# Changes to a minibinder against a peptidase A2 domain protein

The target is a peptidase A2 domain-containing protein from a marine sediment metagenome, and the sequence shown may be just one domain of it.

Target sequence: MKFPYLTLPSITPLGKTIIDKVPILKIEFKEFYLNCMIDTGAHVSMMPAEFGVAIGLNIKRGEPLLITGIDNIAIPSYIHKVEFYVGKILCKIEVAFSEKFKFPYGLLGRRDFFDMFKIHFYQSEGFFELETY

Starting binder, 70 residues: NPPPVVQFEIDFPKGITALYSVYEDETGLSYDLLFLITDADGNQFEEKRKIKSIEDLRAVIDEVREKLAQ

Folding the sequences together gives this model.
């Protein structure tokens, strides 16, 4: 399955605005669609709590997890097992939902998701590929 | 224009898609639900619906789906 990189504005740690190429994958949960960044730097997949509420989860009934980012600020999250589609492929992964996650995209991390797909990055060509094992 | 802090899409029957967006500024959070409607001739229209909270979103989704089921 072939997907384009998206070109998005971003801010560097030094405060500069840059144009960034990002591997964005749209996931499908029933009638709900969330754009997710494929993030090799993340261990656990992460989504905004608002999406979890929309798809019918009781967020705080998930397993608590404190996630520490690169700025060493920990944010509270709650893990739920979630089922969603990537194209026609059903994915079952654990996702950490957080009210403090302020990013317009979900993050697809290494746990579970990277075990389901070989991920081929062709950033200079403007696309990436997902291949099942 | 500041980017949203949360954004996702919702599909409805009859060629209707909604984009849910949350923005944060100095006054707090604001919530947009923007409907994109494609008619039978392929023309596209936009309609905006006020959303007060994430809890209100689920009620709005149910209301729209019920109207479209008729």
């Amino acid at each position: 399955m072939k997907f384009p990189y998206l070109t998005l504005p971003s801010i560097t740690p030094l405060g500069k605005t840059i144009i960034d190429k990002v591997p964005i994958l749209k996931i499908e949960f029933k009638e709900f669609y969330l754009n997710c960044m494929i993030d090799t730097g993340a261990h656990v997949s992460m989504m905004p709590a608002e999406f979890g509420v929309a798809i019918g989860l009781n967020i705080k009934r998930g397993e608590p997890l404190l996630i520490t980012g690169i700025d060493n600020i920990a944010i509270p999250s709650y893990i739920h097992k979630v089922e969603f589609y990537v194209g026609k492929i059903l994915c079952k992964i654990e996702v950490a939902f957080s009210e403090k996650f302020k990013f317009p995209y979900g993050l697809l991390g290494r746990r579970d998701f990277f075990d389901m797909f070989k991920i081929h990055f062709y950033q200079s060509e403007g696309f990436f590929e997902l291949e099942t094992y | 224009n500041p980017p949203p802090v949360v954004q996702f899409e919702i599909d409805f029957p009859k060629g209707i898609t909604a984009l849910y967006s949350v923005y944060e500024d100095e006054t707090g959070l604001s919530y947009d639900l923007l409907f994109l409607i494609t008619d039978a001739d392929g023309n596209q229209f936009e309609e905006k619906r006020k959303i007060k909270s994430i809890e209100d979103l689920r009620a709005v989704i149910d209301e729209v789906r019920e109207k479209l089921a008729q």

The target's site combines an exposed strand edge around Phe32, Tyr33 and Leu34, a helix carrying Glu50, Phe51, Val53 and Ala54, and a loop around Lys102. The starting binder pairs its first strand with that edge and rests its helix alongside.

All structures and binding outcomes described here come from computation, and none has been measured. Each step is made on the best design so far and compared with it. Changes are carried forward only where stated.

## 1. p.Asp11Glu

With p.Asp11Glu, predicted affinity is essentially unchanged. Like aspartate, the binder's Glu11 hydrogen-bonds to target Tyr33, packs against it and keeps the backbone hydrogen bond to target Glu31. Extra packing on Glu31 and a new hydrogen bond from binder Arg58 to the backbone of target Ala54 bring no evident benefit.

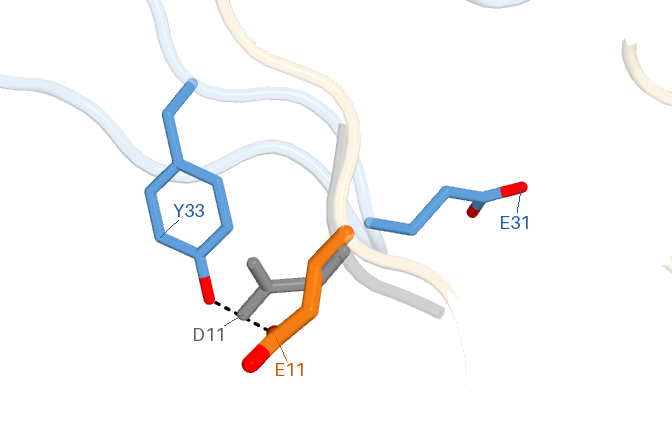
The binder's p.Asp11Glu change is shown with target Glu31 and Tyr33, with the old side chain gray, the new one orange and target residues blue. Each close-up shows one of several predicted models, with close polar atoms joined by dashes; the text follows the consensus of the predictions, so the two can differ.

## 2. p.Pro4Trp and p.Ile10Trp

Together, p.Pro4Trp and p.Ile10Trp are predicted to destabilize the complex greatly. Binder Pro4 only grazes target Pro104, whereas Trp4 lies against target Lys102. Binder Trp10 keeps isoleucine's contact with target Phe32 and extends to Glu31. Some packing appears elsewhere, but binder Val5 loses its contact with target Lys102 and its backbone hydrogen bond to Phe103. The bulky rings may shift the strand, though this step cannot separate their effects.

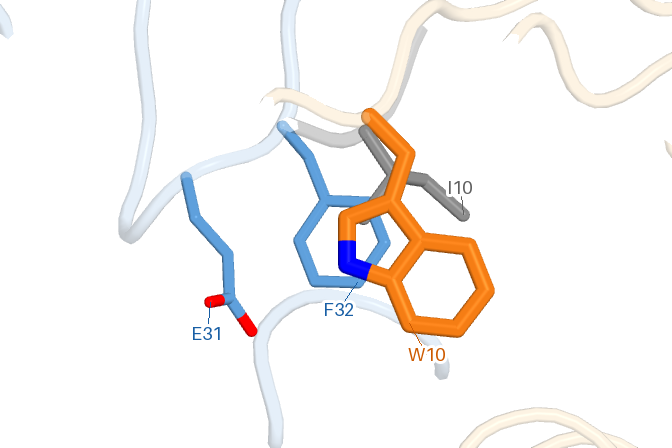
The binder's p.Ile10Trp change is shown with target Glu31 and Phe32.

## 3. p.Phe8Tyr and p.Glu24Lys

Computed binding goes down sharply with p.Phe8Tyr and p.Glu24Lys, and the variant cannot be placed reliably on the target. Binder Phe8 ordinarily sits among target Phe32, Leu34, Glu50, Phe51 and Ala54, a mostly nonpolar pocket that may accept a hydroxyl poorly. Lysine at binder position 24 also puts a positive charge near target Lys102. Either change could contribute.

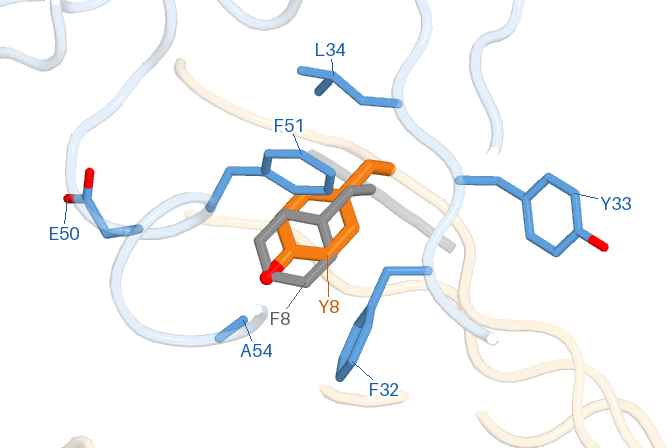
The binder's p.Phe8Tyr change is shown with target Phe32, Tyr33, Leu34, Glu50, Phe51 and Ala54, with the variant laid onto the earlier design's pose.

## 4. p.Ala59Ser

The predicted effect of p.Ala59Ser is neutral. This position in the binder's helix makes no lasting target contact with either side chain. Neighboring Arg58 gains a hydrogen bond to the backbone of target Ala54, again without apparent benefit.

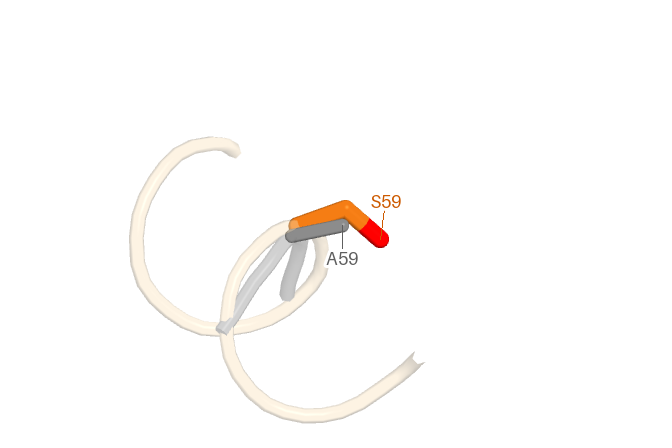
The binder's p.Ala59Ser change is shown, with no target residue close enough to draw.

## 5. p.Ile10Leu

The p.Ile10Leu change is predicted to weaken binding. Both side chains pack against target Phe32, so the contacts do not explain the loss. Isoleucine branches next to the backbone and favors strands more than leucine does, which may help hold the binder's first strand in shape.

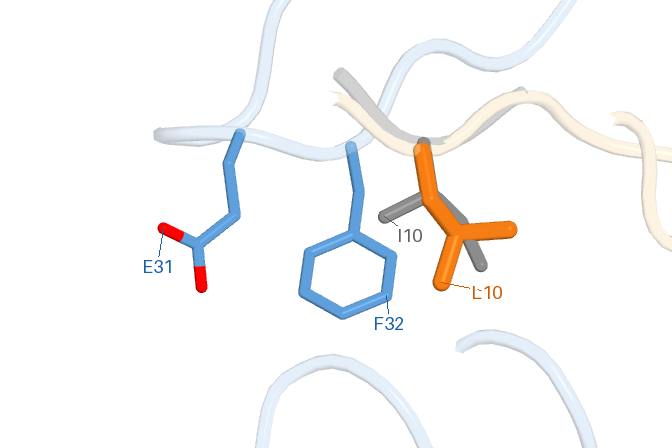
The binder's p.Ile10Leu change is shown with target Glu31 and Phe32.

## 6. p.Phe8Met

Predicted affinity decreases steeply with p.Phe8Met. Binder Met8 still reaches target Phe32, Phe51 and Ala54 but loses phenylalanine's contacts with Leu34 and Glu50. Hydrophobicity alone seems insufficient, since a slim, flexible chain probably fills this pocket less well than a flat ring.

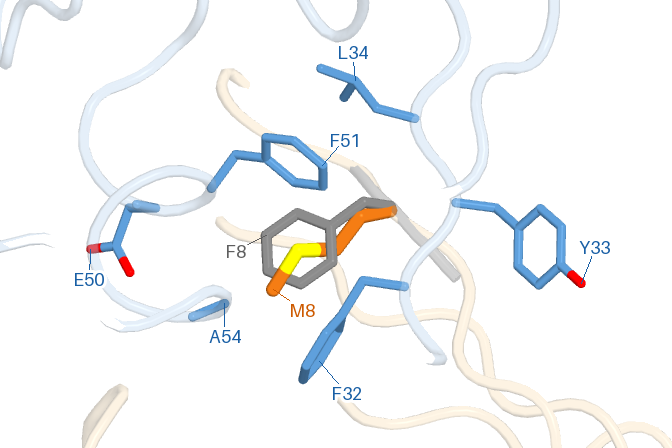
The binder's p.Phe8Met change is shown with target Phe32, Tyr33, Leu34, Glu50, Phe51 and Ala54.

## 7. p.Glu9Asp and p.Ile61Phe

Combining p.Glu9Asp with p.Ile61Phe has a strongly negative predicted effect and leaves the binder's position uncertain. Before the changes, binder Glu9 forms a salt bridge with target Lys26 and a backbone hydrogen bond with Tyr33, while binder Ile61 rests on target Phe32. Aspartate may be too short for the bridge, or phenylalanine too large for the space.

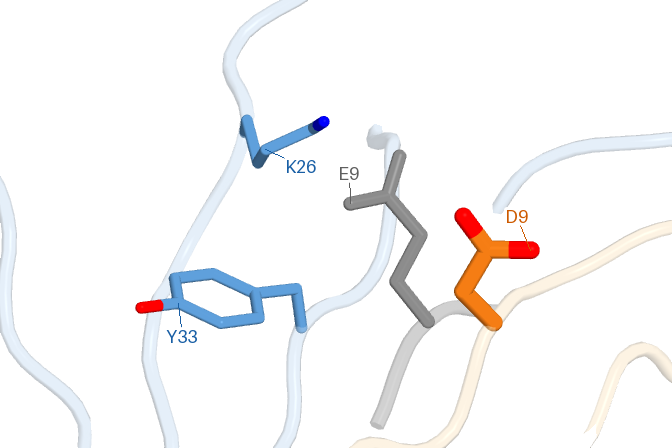
The binder's p.Glu9Asp change is shown with target Lys26 and Tyr33.

## 8. p.Phe8Leu and p.Glu24Asp

The pair p.Phe8Leu and p.Glu24Asp is predicted to weaken binding severely, and no dependable arrangement of the complex emerges. The change at binder position 24 preserves the charge of a residue that only brushes target Lys102. Losing the Phe8 ring from its pocket is therefore the likelier cause, although it is not isolated here.

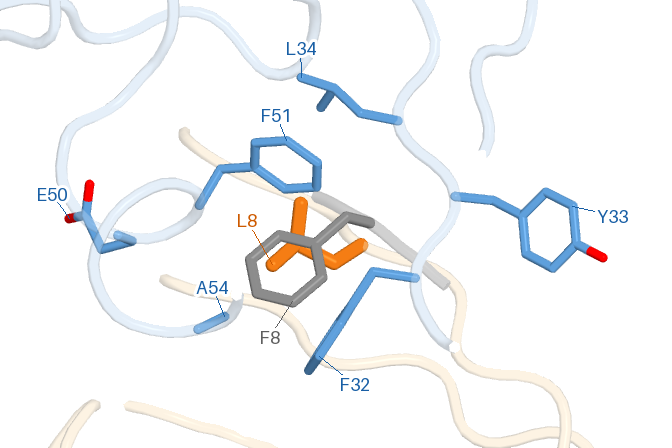
The binder's p.Phe8Leu change is shown with target Phe32, Tyr33, Leu34, Glu50, Phe51 and Ala54.

## 9. p.Phe8His and p.Arg65Val

With p.Phe8His and p.Arg65Val, computed binding goes down a long way and the binder has no well-defined placement. Histidine offers the pocket a smaller, more polar ring. Valine cannot reproduce the salt bridge between binder Arg65 and target Glu31. Both losses are plausible contributors.

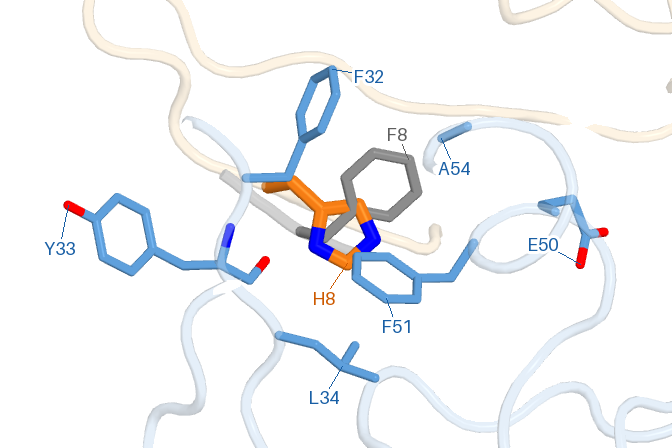
The binder's p.Phe8His change is shown with target Phe32, Tyr33, Leu34, Glu50, Phe51 and Ala54.

## 10. p.Glu24Ala

The p.Glu24Ala change leaves computed binding about level. The faint contact between this residue of the binder's second strand and target Lys102 disappears, and binder Val6 now packs on that lysine. Glu24 appears dispensable, which points further toward position 8 in steps 3 and 8.

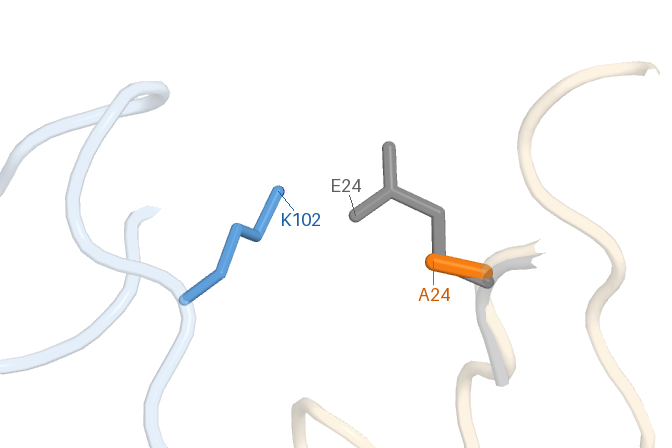
The binder's p.Glu24Ala change is shown with target Lys102.

## 11. p.Val5Ala

Predicted affinity holds steady with p.Val5Ala. In the binder's opening loop, alanine retains valine's packing on target Lys102 and its backbone hydrogen bond to Phe103, while binder Gln7 gains contact with target Pro104. Valine's extra methyl groups seem to add little.

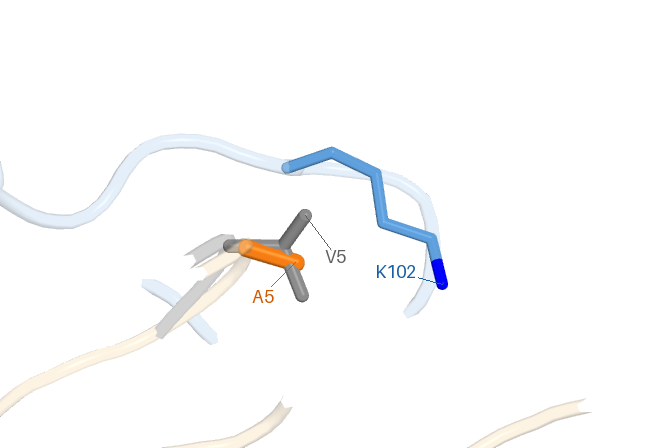
The binder's p.Val5Ala change is shown with target Lys102.

## 12. p.Phe8Tyr and p.Leu57Met

Introducing p.Phe8Tyr with p.Leu57Met is predicted to destabilize the complex substantially, and the binder's placement is again unresolved. Leu57, in the binder's helix, has only marginal contact with target Ala54 beforehand. The tyrosine shared with step 3 is the stronger suspect, though a contribution from methionine remains possible.

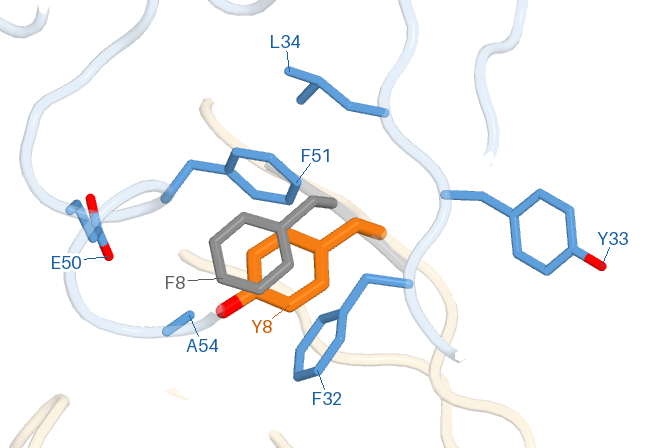
The binder's p.Phe8Tyr change is shown with target Phe32, Tyr33, Leu34, Glu50, Phe51 and Ala54.

## 13. p.Pro4Trp

Alone, p.Pro4Trp has no appreciable predicted effect. Binder Trp4 packs on target Pro104, which proline scarcely reaches, but this peripheral contact seems to count for little. The loss in step 2 thus probably comes from p.Ile10Trp, by itself or in combination.

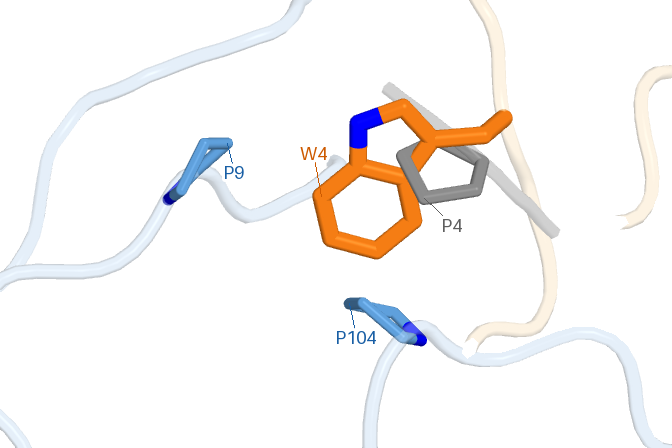
The binder's p.Pro4Trp change is shown with target Pro9 and Pro104.

## 14. p.Tyr23Arg

The p.Tyr23Arg change is predicted to strengthen binding and is carried forward into the best design so far. Neither side chain at this position in the binder's second strand keeps contact with the target, so direct contacts offer no explanation. An effect on the binder's own fold or overall charge is possible.

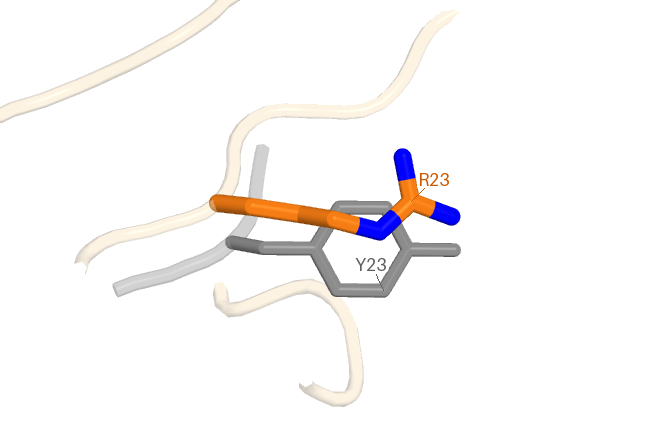
The binder's p.Tyr23Arg change is shown, with no target residue close enough to draw.

## 15. p.Phe8Tyr

On its own, p.Phe8Tyr makes predicted affinity decrease sharply. Binder Tyr8 keeps contact with target Glu50 and Phe51 but leaves Phe32, Leu34 and Ala54 for Pro48 and Pro104, and it hydrogen-bonds to Glu50. Binder Val6 loses its packing on target Glu50, and binder Asp11 loses its hydrogen bond to target Tyr33. The hydroxyl apparently finds a polar partner at the cost of the ring's original seat.

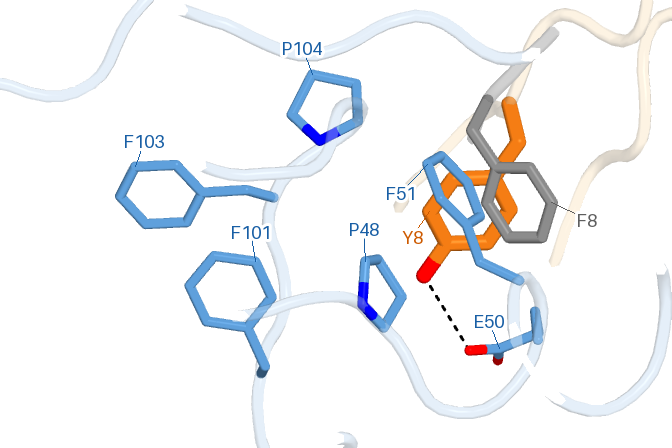
The binder's p.Phe8Tyr change is shown with target Pro48, Glu50, Phe51, Phe101, Phe103 and Pro104, with the old binder laid onto the new pose.

## 16. p.Asn43Glu

Computed binding barely moves with p.Asn43Glu. This position in the binder's fourth strand has no persistent target contact before or after, which probably explains why the added charge is tolerated.

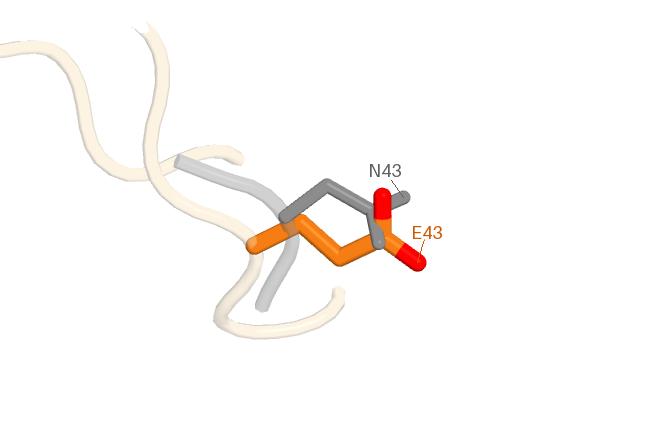
The binder's p.Asn43Glu change is shown, with no target residue close enough to draw.

## 17. p.Ile16Tyr and p.Ser53Arg

Jointly, p.Ile16Tyr and p.Ser53Arg are predicted to stabilize the complex, and both enter the best design so far. Neither binder position, in the second strand and a loop respectively, holds a target contact before or after. Elsewhere, binder Glu9, Val22 and Ile54 gain packing on target Tyr33, Glu50 and Ala49, respectively. Binder Val5 gives up its packing on target Lys102 and its backbone hydrogen bond to Phe103. The binder may settle differently against the target's strand and helix, but neither change can be credited alone.

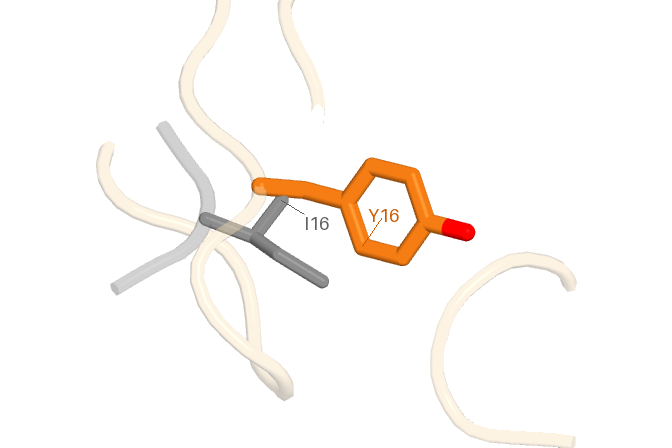
The binder's p.Ile16Tyr change is shown, with no target residue close enough to draw.

## 18. p.Gln7Lys and p.Ile54Leu

The predicted effect of p.Gln7Lys with p.Ile54Leu is strongly negative. Binder Gln7 packs on target Pro104, whereas Lys7 only skims it and Leu34. Binder Leu54 keeps isoleucine's contacts with target Ala49, Glu50, Val53 and Glu99. Binder Tyr31 gains a hydrogen bond to target Glu99, but binder Asp11 loses its bond to target Tyr33. A looser fit along the first strand may contribute.

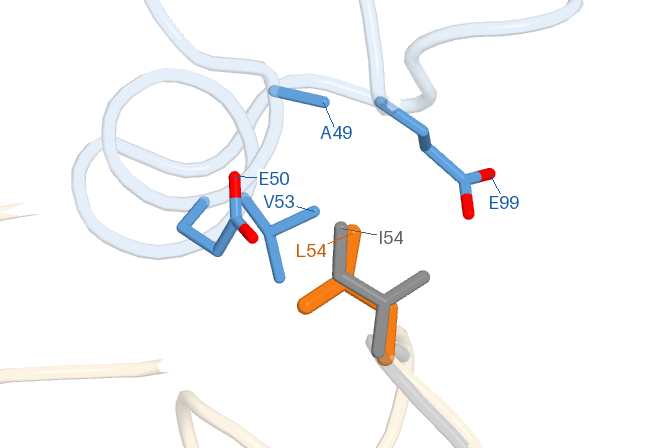
The binder's p.Ile54Leu change is shown with target Ala49, Glu50, Val53 and Glu99.

## 19. p.Val5Pro and p.Ile54Leu

With p.Val5Pro and p.Ile54Leu, computed binding goes down steeply. Binder Leu54 again keeps the same partners. Binder Val5 lightly touches target Lys102, Phe103 and Pro104, and proline retains only the last of these. Binder Val6 and Gln7 also lose their packing on target Lys102 and Pro104, respectively. Proline may restrict the binder's loop, while the leucine shared with step 18 may fit less well than its contacts suggest. Neither is tested alone.

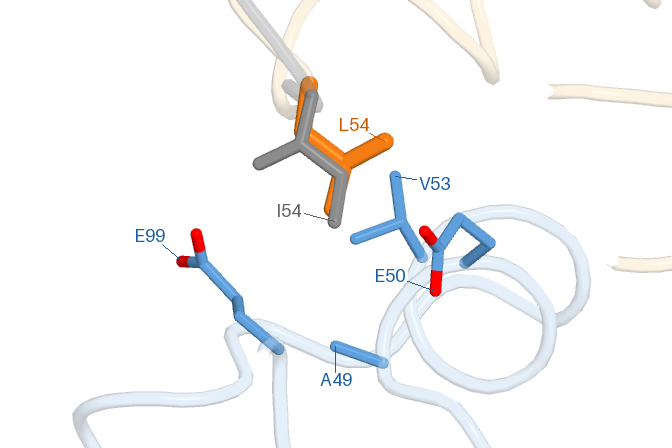
The binder's p.Ile54Leu change is shown with target Ala49, Glu50, Val53 and Glu99.

## The final design

The best design overall comes from step 17 and carries p.Ile16Tyr, p.Tyr23Arg and p.Ser53Arg. Its predicted affinity is far higher than that of the starting binder, and its interface is modelled with confidence.

Final sequence: NPPPVVQFEIDFPKGYTALYSVREDETGLSYDLLFLITDADGNQFEEKRKIKRIEDLRAVIDEVREKLAQ

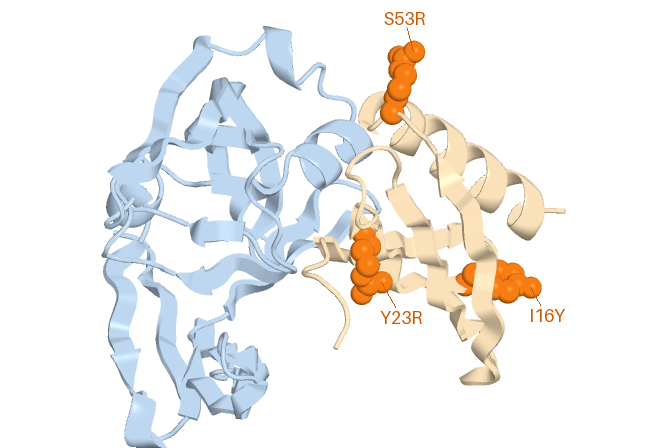
The whole final complex is shown with the target pale blue, the binder pale orange and the side chains that differ from the start as orange spheres.

## What the target wants from a binder

The predictions favor a binder strand paired with the target's strand edge, with phenylalanine at binder position 8 seated among target Phe32, Leu34, Phe51 and Ala54. Methionine and tyrosine each greatly weaken predicted binding, as do pairs of changes that include leucine or histidine. At binder position 10, against target Phe32, isoleucine is preferred to leucine and probably to tryptophan.

Polar contacts flank this core. Binder position 11 accepts either aspartate or glutamate against target Tyr33. The salt bridges from binder Glu9 to target Lys26 and from binder Arg65 to target Glu31 seem worth keeping, as do binder Ile54 against the target's helix and Ile61 against target Phe32, although these four positions are changed only in pairs.

Binder positions 4, 5, 24, 43 and 59 tolerate the single changes tried, but proline at 5 and lysine at 7 warrant caution. The predictions favor leaving the central contacts intact, and the gains come from positions outside the direct interface: Arg23, and Tyr16 together with Arg53.